Antibody variants against a putative membrane protein from Microvirga

The starting design is an antibody Fv whose heavy chain (HC) and light chain (LC) both rest against a putative membrane protein from Microvirga. All structures and binding effects described here are computed, and none has been measured.

Target sequence: MTDRSLRLGRISLAACLALLAASAQALGQSHPMTLRMACAQARALVATQGAIVLSTSPFTYDRYVGAYGYCALGEIATPAWVPTADVAECPVGYRCLGRNVPSRN

Starting design: VH: EVQLVQSGAEVKKPGASVKVSCKASGYTFTDYEMHWVRQAPGQGLEWIGYIFPKKGKTTYRRKFQGRVTMTADTSTSTVYMELSSLRSEDTAVYYCARLLIFLSLDPDDYWGQGTLVTVSS VL: DVQVTQSPSSLSASVGDRVTITCRSSQSLQYSPGFYLLSWYLHKPGKAPQLLIYEGSNRASGVPDRFSGSGSGTDFTLTISSLQPEDFATYYCQQYLTPPITFGQGTKVEIK

The predicted pose of the binder on its target:
């Protein structure tokens, strides 16, 4: 391998790693799993992100918001709980529900 | 340090409009709702509504629907509240506030200094 | 809409007195056990309202220990354990479970 080849490989590798990271984020990498975090961590995550999709089991996930303004026009910010490692019903903010959609636990 | 600085006092005639500004500093302006609360003489605190600059979302108390408009200018970190068709009962001190919401990690809220709006004939 | 109602509307007290103000909500403010979306404010003429208590019982930053909040569900209490000269003000409870945000009508605390 030549120095020219190594330089091109290093640039291409860095670009590929950056593209792979961006692609993983764009392709919807695993959502944070609430069962693997403390309630305080889950609350902090929603508070710092503002709006975030959280996995609440291996098969369930939803979008949680920390402020009323993250809900679209015609949606109601509805109190929401998630199971966490230390708390079965951790209050993590709100879900945004349409006005005709029944509330769920 | 979080600061909310409001525009100065206004005197208006019935039927006119008023636009009060609230300039925010010391935090990421678009990440927080800005609420407006007023107090008429001899009365309690009355919530008017909020604007969320990140989404452009507004919500107004029903009694103000149709008379109030809130806007945000992210380039100046400034929120505006415009109240039209003014009546004498709209005489009040108007506050902007970054209210403590449910999930705030900061256990404080922040209020502007207030803007007196006087509506008189 | 969620309404909150305070009692009393006013009271007179001396420095050092224990003062209790109540707030009742038209519906539960419980978000979950131990988490109630009710705040208490202090308001003096010419000044912005000052947050005292949030989540029913948590003191805001810099608020002295003499202020405490308690209660659950629909019934909440602000207690000032030993009234100080700077505590003469109007106190408001505020629900923030859901918009519209609503305040109690206020309780004016006056010196005897």
């Amino acid at each position: 391998m030549t120095d020219r080849s190594l330089r091109l490989g290093r640039i291409s590798l860095a670009a590929c790693l950056a593209l792979l990271a961006a692609s993983a984020q764009a392709l919807g990498q695993s959502h944070p799993m609430t069962l693997r975090m403390a309630c305080a961590q889950a609350r902090a995550l929603v508070a710092t992100q503002g709006a975030i999709v959280l996995s609440t089991s291996p098969f369930t996930y939803d979008r949680y918001v920390g402020a009323y303004g993250y809900c679209a026009l015609g949606e109601i910010a509805t109190p929401a709980w998630v199971p966490t490692a230390d708390v079965a019903e951790c209050p993590v903010g709100y879900r945004c529900l349409g006005r005709n959609v029944p509330s769920r636990n | 340090e979080v600061q909310l600085v409001q525009s100065g006092a206004e005197v208006k005639k019935p039927g006119a409009s008023v636009k009060v500004s609230c300039k925010a500093s010391g935090y990421t302006f678009t990440d927080y709702e800005m609420h407006w609360v007023r107090q008429a003489p001899g009365q309690g605190l009355e919530w008017i509504g909020y604007i969320f600059p990140k989404k452009g979302k507004t919500t107004y108390r029903r009694k103000f629907q149709g008379r109030v408009t809130m806007t945000a200018d992210t380039s100046t970190s400034t929120v505006y509240m415009e109240l039209s068709s003014l009546r004498s009962e709209d005489t009040a001190v108007y506050y902007c506030a970054r209210l403590l919401i449910f999930l705030s990690l900061d256990p404080d809220d922040y209020w502007g200094q207030g803007t007196l709006v006087t509506v008189s004939s | 809409d969620v309404q909150v109602t305070q009692s009393p509307s006013s009271l007179s007290a001396s420095v050092g007195d224990r003062v209790t103000i109540t707030c009742r909500s038209s519906q539960s403010l419980q978000y979950s056990p131990g988490f109630y979306l009710l705040s208490w404010y202090l308001h003096k003429p010419g000044k912005a309202p000052q947050l005292l208590i949030y989540e029913g019982s948590n003191r805001a930053s810099g608020v002295p220990d003499r202020f405490s909040g308690s209660g659950s569900g629909t019934d909440f209490t602000l207690t000032i354990s030993s009234l100080q000269p700077e505590d003469f003000a109007t106190y408001y409870c505020q629900q923030y479970l859901t918009p519209p945000i609503t305040f109690g009508q206020g309780t004016k605390v006056e010196i005897k």

Numbering runs sequentially along each chain and follows no antibody scheme. HC E33, H35 and Y50 join LC Y96, P99 and I101 around target Y68, while HC F52 lies against target G69 and Y70. HC F102 and L103 reach target R43 and the strand around V92. LC Y31 sits against target P79, W81 and P91, and LC E55 forms a salt bridge with target R43.

1. In which direction does LC L97→Y push binding? Prediction: Upward, making this the best design so far. In CDR-L3, leucine and tyrosine both lie against target P79. Elsewhere, HC F102 gains contact with target V46, and LC S32 hydrogen-bonds to the backbone of target E89. Aromatic rings often stack well on proline, which may contribute alongside these more distant changes.

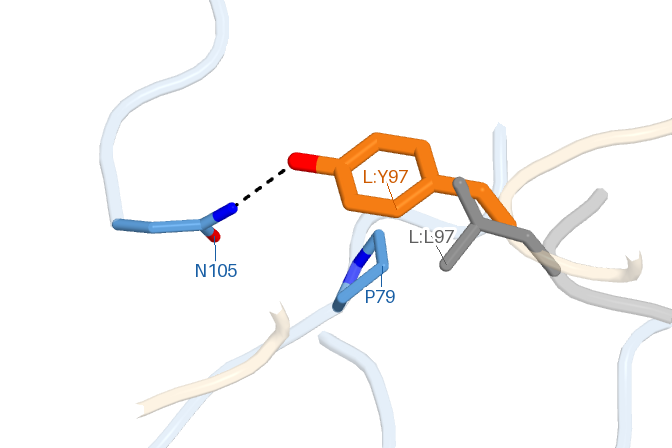
LC L97→Y with target P79 and N105; in close-ups, the old side chain is gray, the new one orange and target residues blue. Each close-up shows one of several predicted models, with close polar atoms joined by dashes; some don't hold up in repeat predictions, and the text doesn't count them.

2. Does HC S104→G do anything to binding at all? Prediction: Not really, it is neutral, and serine stays. Both residues only graze target A47 from CDR-H3, so the serine side chain seems to contribute little in this design.

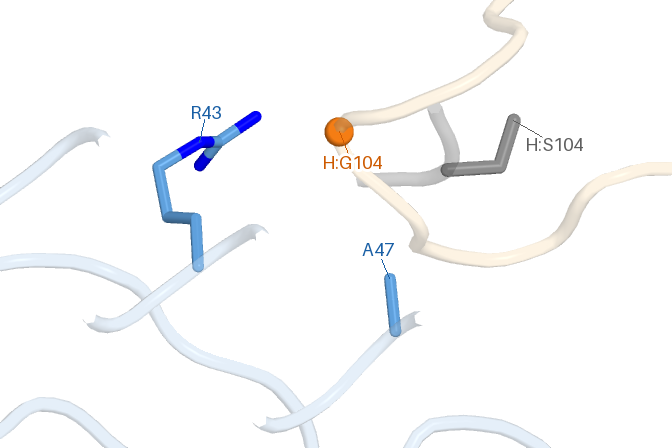
HC S104→G with target R43 and A47.

3. Would the LC Q30→R variant bind more weakly than the best design so far, or more strongly? Prediction: Probably neither, so the mutation is set aside. The CDR-L1 glutamine has no lasting contact, whereas arginine forms a salt bridge with target E89. However, HC L105 parts from target A44, and LC S32 from target W81. These losses may offset the new charge pair.

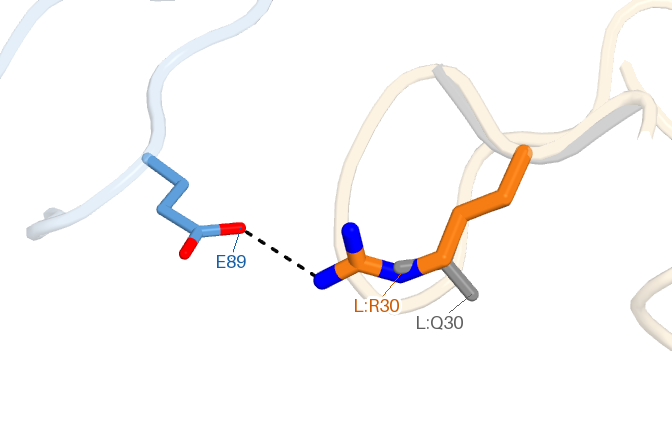
LC Q30→R with target E89.

4. If HC L105→I were the only difference from the best design so far, would binding remain the same? Prediction: Yes, roughly, and leucine is retained. This CDR-H3 leucine touches target A44 and T48, while isoleucine merely brushes the latter. HC L103 picks up target V92 as HC F102 loses target V46. The exact fit at this position appears to matter little.

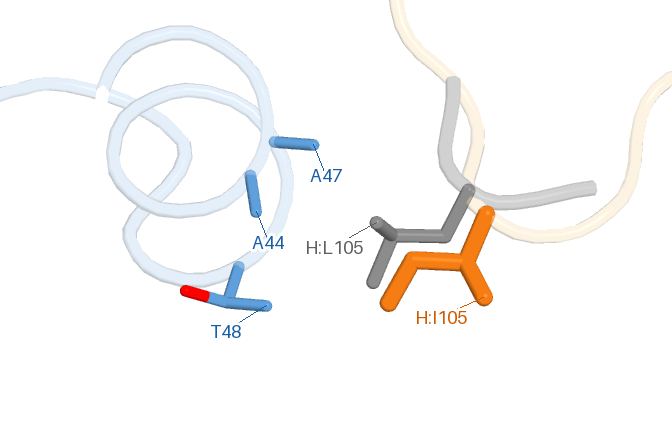
HC L105→I with target A44, A47 and T48.

5. Which way does HC F52→R move binding? Prediction: Sharply downward, so phenylalanine stays. Its ring, in CDR-H2, rests on target G69 and Y70. With arginine, the antibody cannot be placed reliably, so its new contacts are unknown. A flexible, charged side chain plausibly makes a poor substitute for a flat ring over the backbone that glycine leaves exposed.

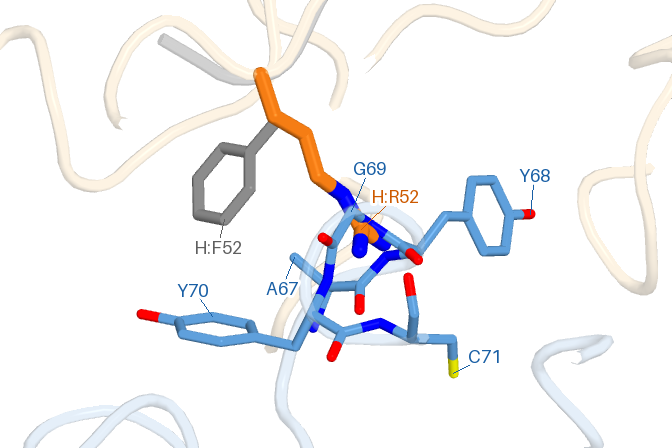
HC F52→R, overlaid on the earlier design's pose, with target residues A67 to C71.

6. Do HC E33→R and HC L105→F together do anything to binding? Prediction: Yes, they weaken it greatly, and neither is kept. HC E33, in CDR-H1, hydrogen-bonds to the backbone of target Y68 and G69, while HC L105 touches target A44 and T48. The variant has no dependable modelled arrangement. Arginine cannot accept hydrogen bonds as glutamate does, making it a reasonable suspect, but its effect cannot be separated from that of the bulkier phenylalanine.

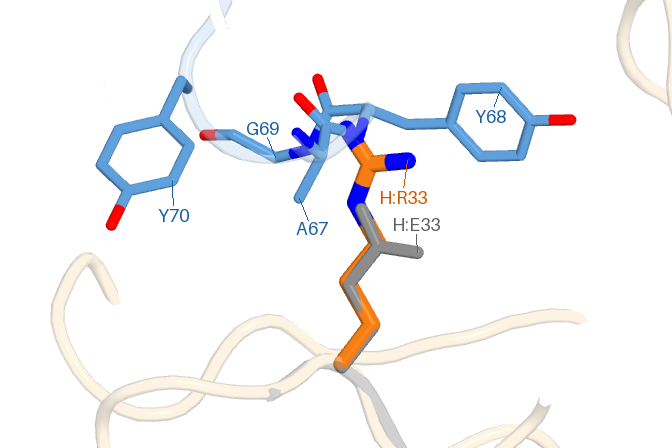
HC E33→R, overlaid on the earlier design's pose, with target residues A67 to Y70.

7. Would HC L103→K give weaker or stronger binding than the best design so far? Prediction: Stronger, most likely, and it is carried forward with LC Y97. The CDR-H3 leucine lies against target R43 and P91, yet lysine holds no stable contact. HC F102 gains target R43 and gives up target Y94, which LC L37 now touches. Lysine may favor solvent and let its neighbors resettle, though the contacts do not clearly explain the gain.

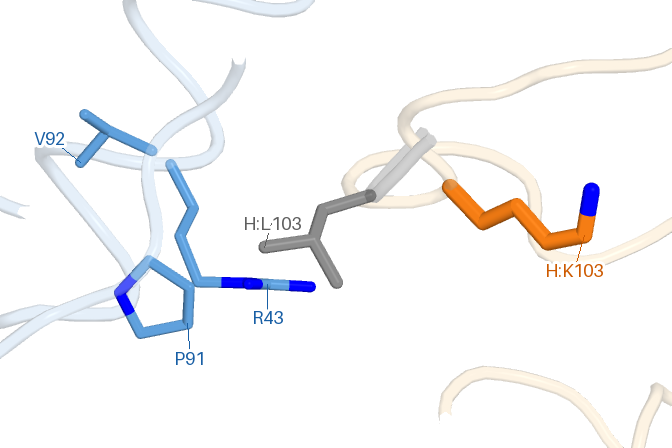
HC L103→K with target R43, P91 and V92.

8. With HC F102→I as the only change, would binding remain the same? Prediction: No, it would decrease, so the mutation is dropped. From CDR-H3, phenylalanine spans target R43, V46, A47, G66, V92 and G93. Isoleucine reaches only the glycines. The smaller, branched side chain seems unable to bridge the target's helix and strand.

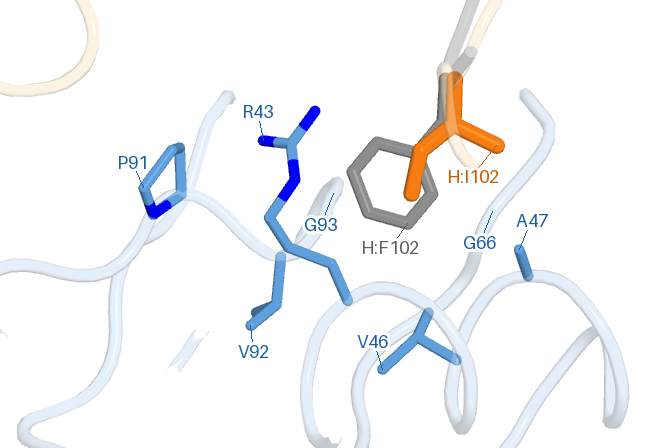
HC F102→I with target R43, V46, A47, G66, V92 and G93.

9. In which direction does HC L105→E push binding? Prediction: Nowhere; it stays about level, and leucine remains. Leucine here touches target A44 and A47, while glutamate finds no steady partner. HC I101 gains target G66, and LC Y31 loses target A80. As with isoleucine, giving up the leucine's contacts appears to cost little.

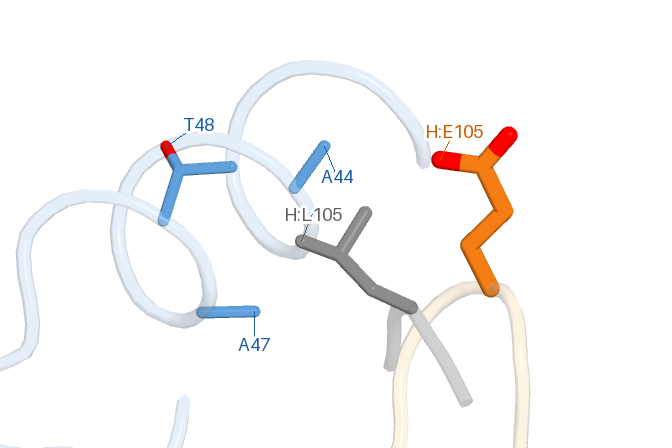
HC L105→E with target A44, A47 and T48.

10. Does HC I101→L affect binding at all? Prediction: Yes, it weakens it, and isoleucine stays. This CDR-H3 residue fits against target A67, Y68 and Y94, of which leucine keeps only Y68. The side chains are equal in size and both hydrophobic, so the position of the branch probably determines the fit.

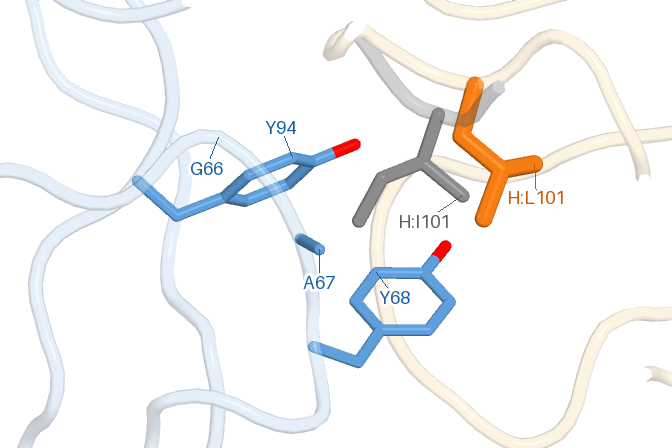
HC I101→L with target G66, A67, Y68 and Y94.

11. Would the HC S104→W variant bind more weakly than the best design so far, or more strongly? Prediction: More weakly, most likely, so it is not adopted. Serine now hydrogen-bonds to the backbone of target R43 and A44. Tryptophan lacks those bonds and leans on target R43 and P91. Hydrogen bonds appear elsewhere, but target R43 loses both HC F102 and its salt bridge with LC E55, and LC L37 leaves target Y94. Since glycine is tolerated in design 2, crowding may matter more than the missing hydroxyl.

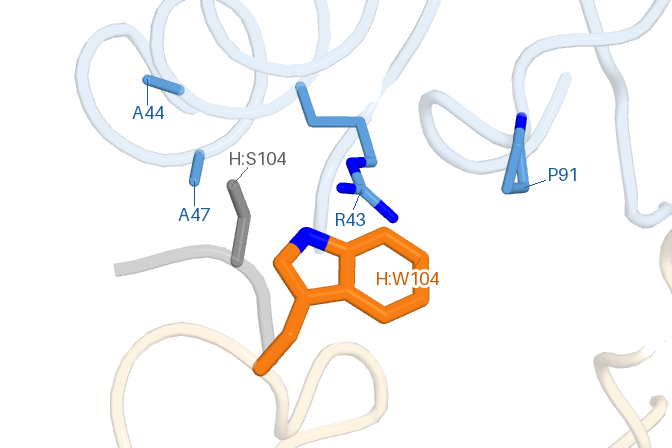
HC S104→W with target R43, A44, A47 and P91.

12. If HC F52→T were the only difference, would binding hold steady? Prediction: No, it would fall steeply, and phenylalanine is retained. The mutation removes the ring that covers target G69 and Y70, and no trustworthy placement emerges. Small threonine and long arginine fare alike, suggesting that this patch needs a broad, flat partner.

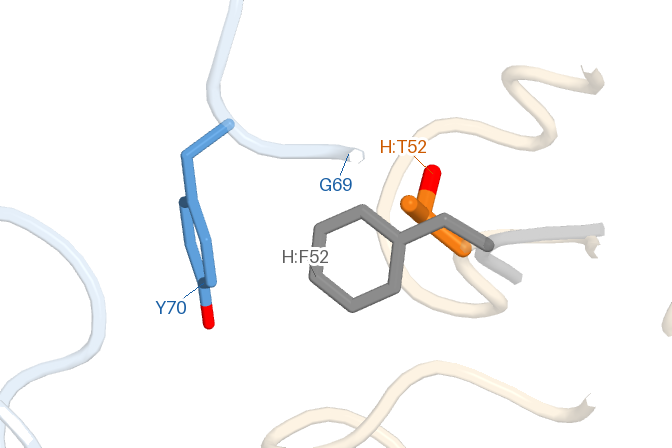
HC F52→T with target G69 and Y70.

13. Which way does HC F102→Y push binding? Prediction: Downward, so the best design so far stands. Tyrosine hydrogen-bonds to the backbone of target R43 and V92 and touches target Y94, but loses phenylalanine's packing against target R43 and V46. The new bonds may not repay the cost of burying a hydroxyl and shifting the ring.

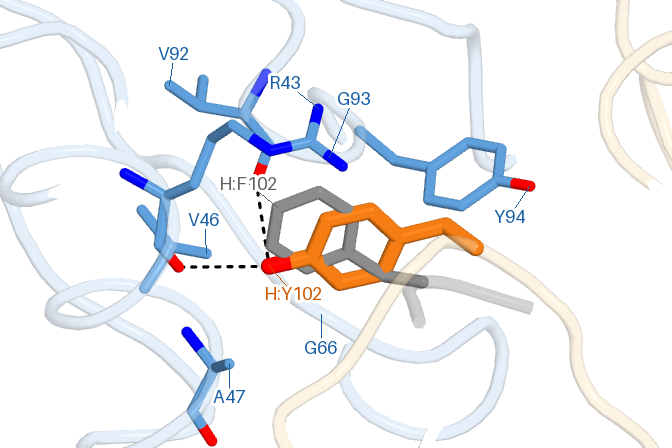
HC F102→Y with target R43, V46, A47, G66 and V92 to Y94.

14. Does LC P99→Y do anything to binding? Prediction: Yes, it weakens it severely, and proline stays. This CDR-L3 proline helps enclose target Y68. With tyrosine, the modelled complex is too uncertain to read contacts from. The large ring may crowd target Y68, or the loop may depend on proline's rigidity.

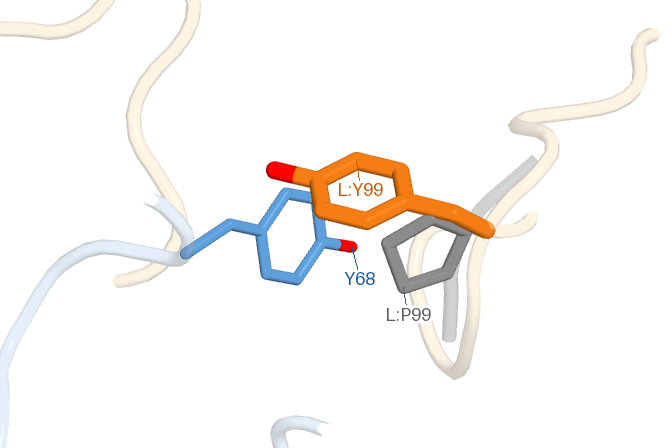
LC P99→Y, overlaid on the earlier design's pose, with target Y68.

15. Would LC Q30→R with LC P33→L bind more weakly than the best design so far, or more strongly? Prediction: More strongly, most likely, and both CDR-L1 mutations are kept. Arginine again replaces an unengaged glutamine and forms a salt bridge with target E89. Where proline simply touches that glutamate, leucine hydrogen-bonds to it through the backbone, plausibly using the amide hydrogen that proline lacks. LC T98 gains a hydrogen bond to the backbone of target A77, while LC Y31 loses target A80 and LC F35 loses target P91. Arginine alone is neutral in design 3, but leucine is never tried alone, so the gain may come from leucine or from the pair.

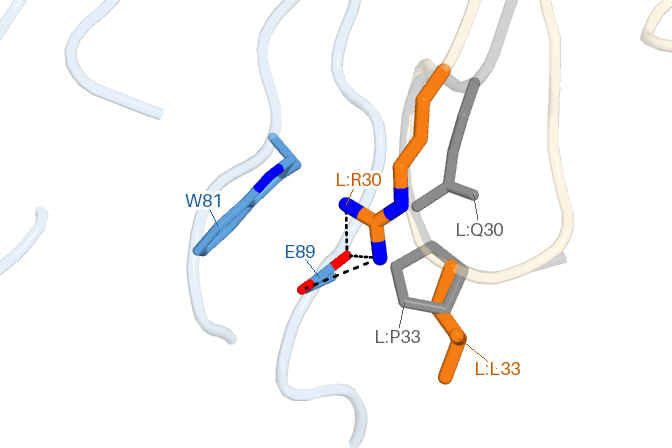
LC Q30→R and LC P33→L with target W81 and E89.

Design 15 is the best overall, combining HC L103→K with LC Q30→R, P33→L and L97→Y. It is predicted to bind far better than the starting design, and its interface is modelled with confidence.

Final design: VH: EVQLVQSGAEVKKPGASVKVSCKASGYTFTDYEMHWVRQAPGQGLEWIGYIFPKKGKTTYRRKFQGRVTMTADTSTSTVYMELSSLRSEDTAVYYCARLLIFKSLDPDDYWGQGTLVTVSS VL: DVQVTQSPSSLSASVGDRVTITCRSSQSLRYSLGFYLLSWYLHKPGKAPQLLIYEGSNRASGVPDRFSGSGSGTDFTLTISSLQPEDFATYYCQQYYTPPITFGQGTKVEIK

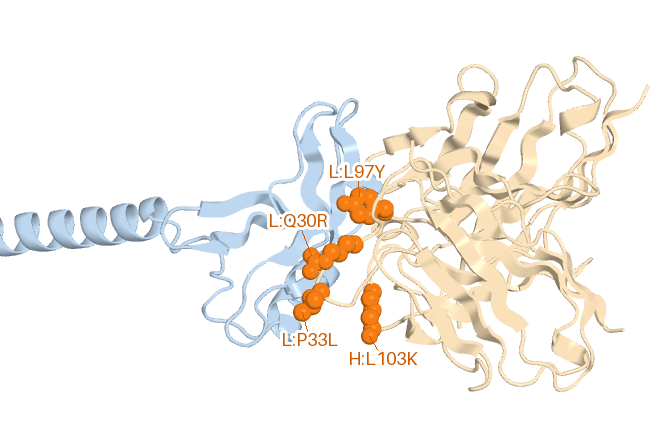
The final complex, with the target pale blue, the antibody pale orange and the side chains that differ from the start as orange spheres.

The predictions favor a binder that closely surrounds target Y68 and G69, with a flat aromatic ring at HC 52, isoleucine at HC 101 and proline at LC 99. A hydrogen-bond acceptor at HC 33 probably belongs here too, although that position is changed only in a pair. Between the target's helix and strand, phenylalanine at HC 102 is preferred to both isoleucine and tyrosine.

Around this core, the predictions favor tyrosine at LC 97 against target P79, lysine over leucine at HC 103, and LC R30 with L33 to engage target E89. HC 104 is best kept small, while HC 105 tolerates isoleucine or glutamate. The changes to avoid are removing the ring at HC 52, reshaping HC 101 or 102, and adding bulk at HC 104 or LC 99. An extra salt bridge or hydrogen bond does not ensure better predicted binding when existing packing is lost with it.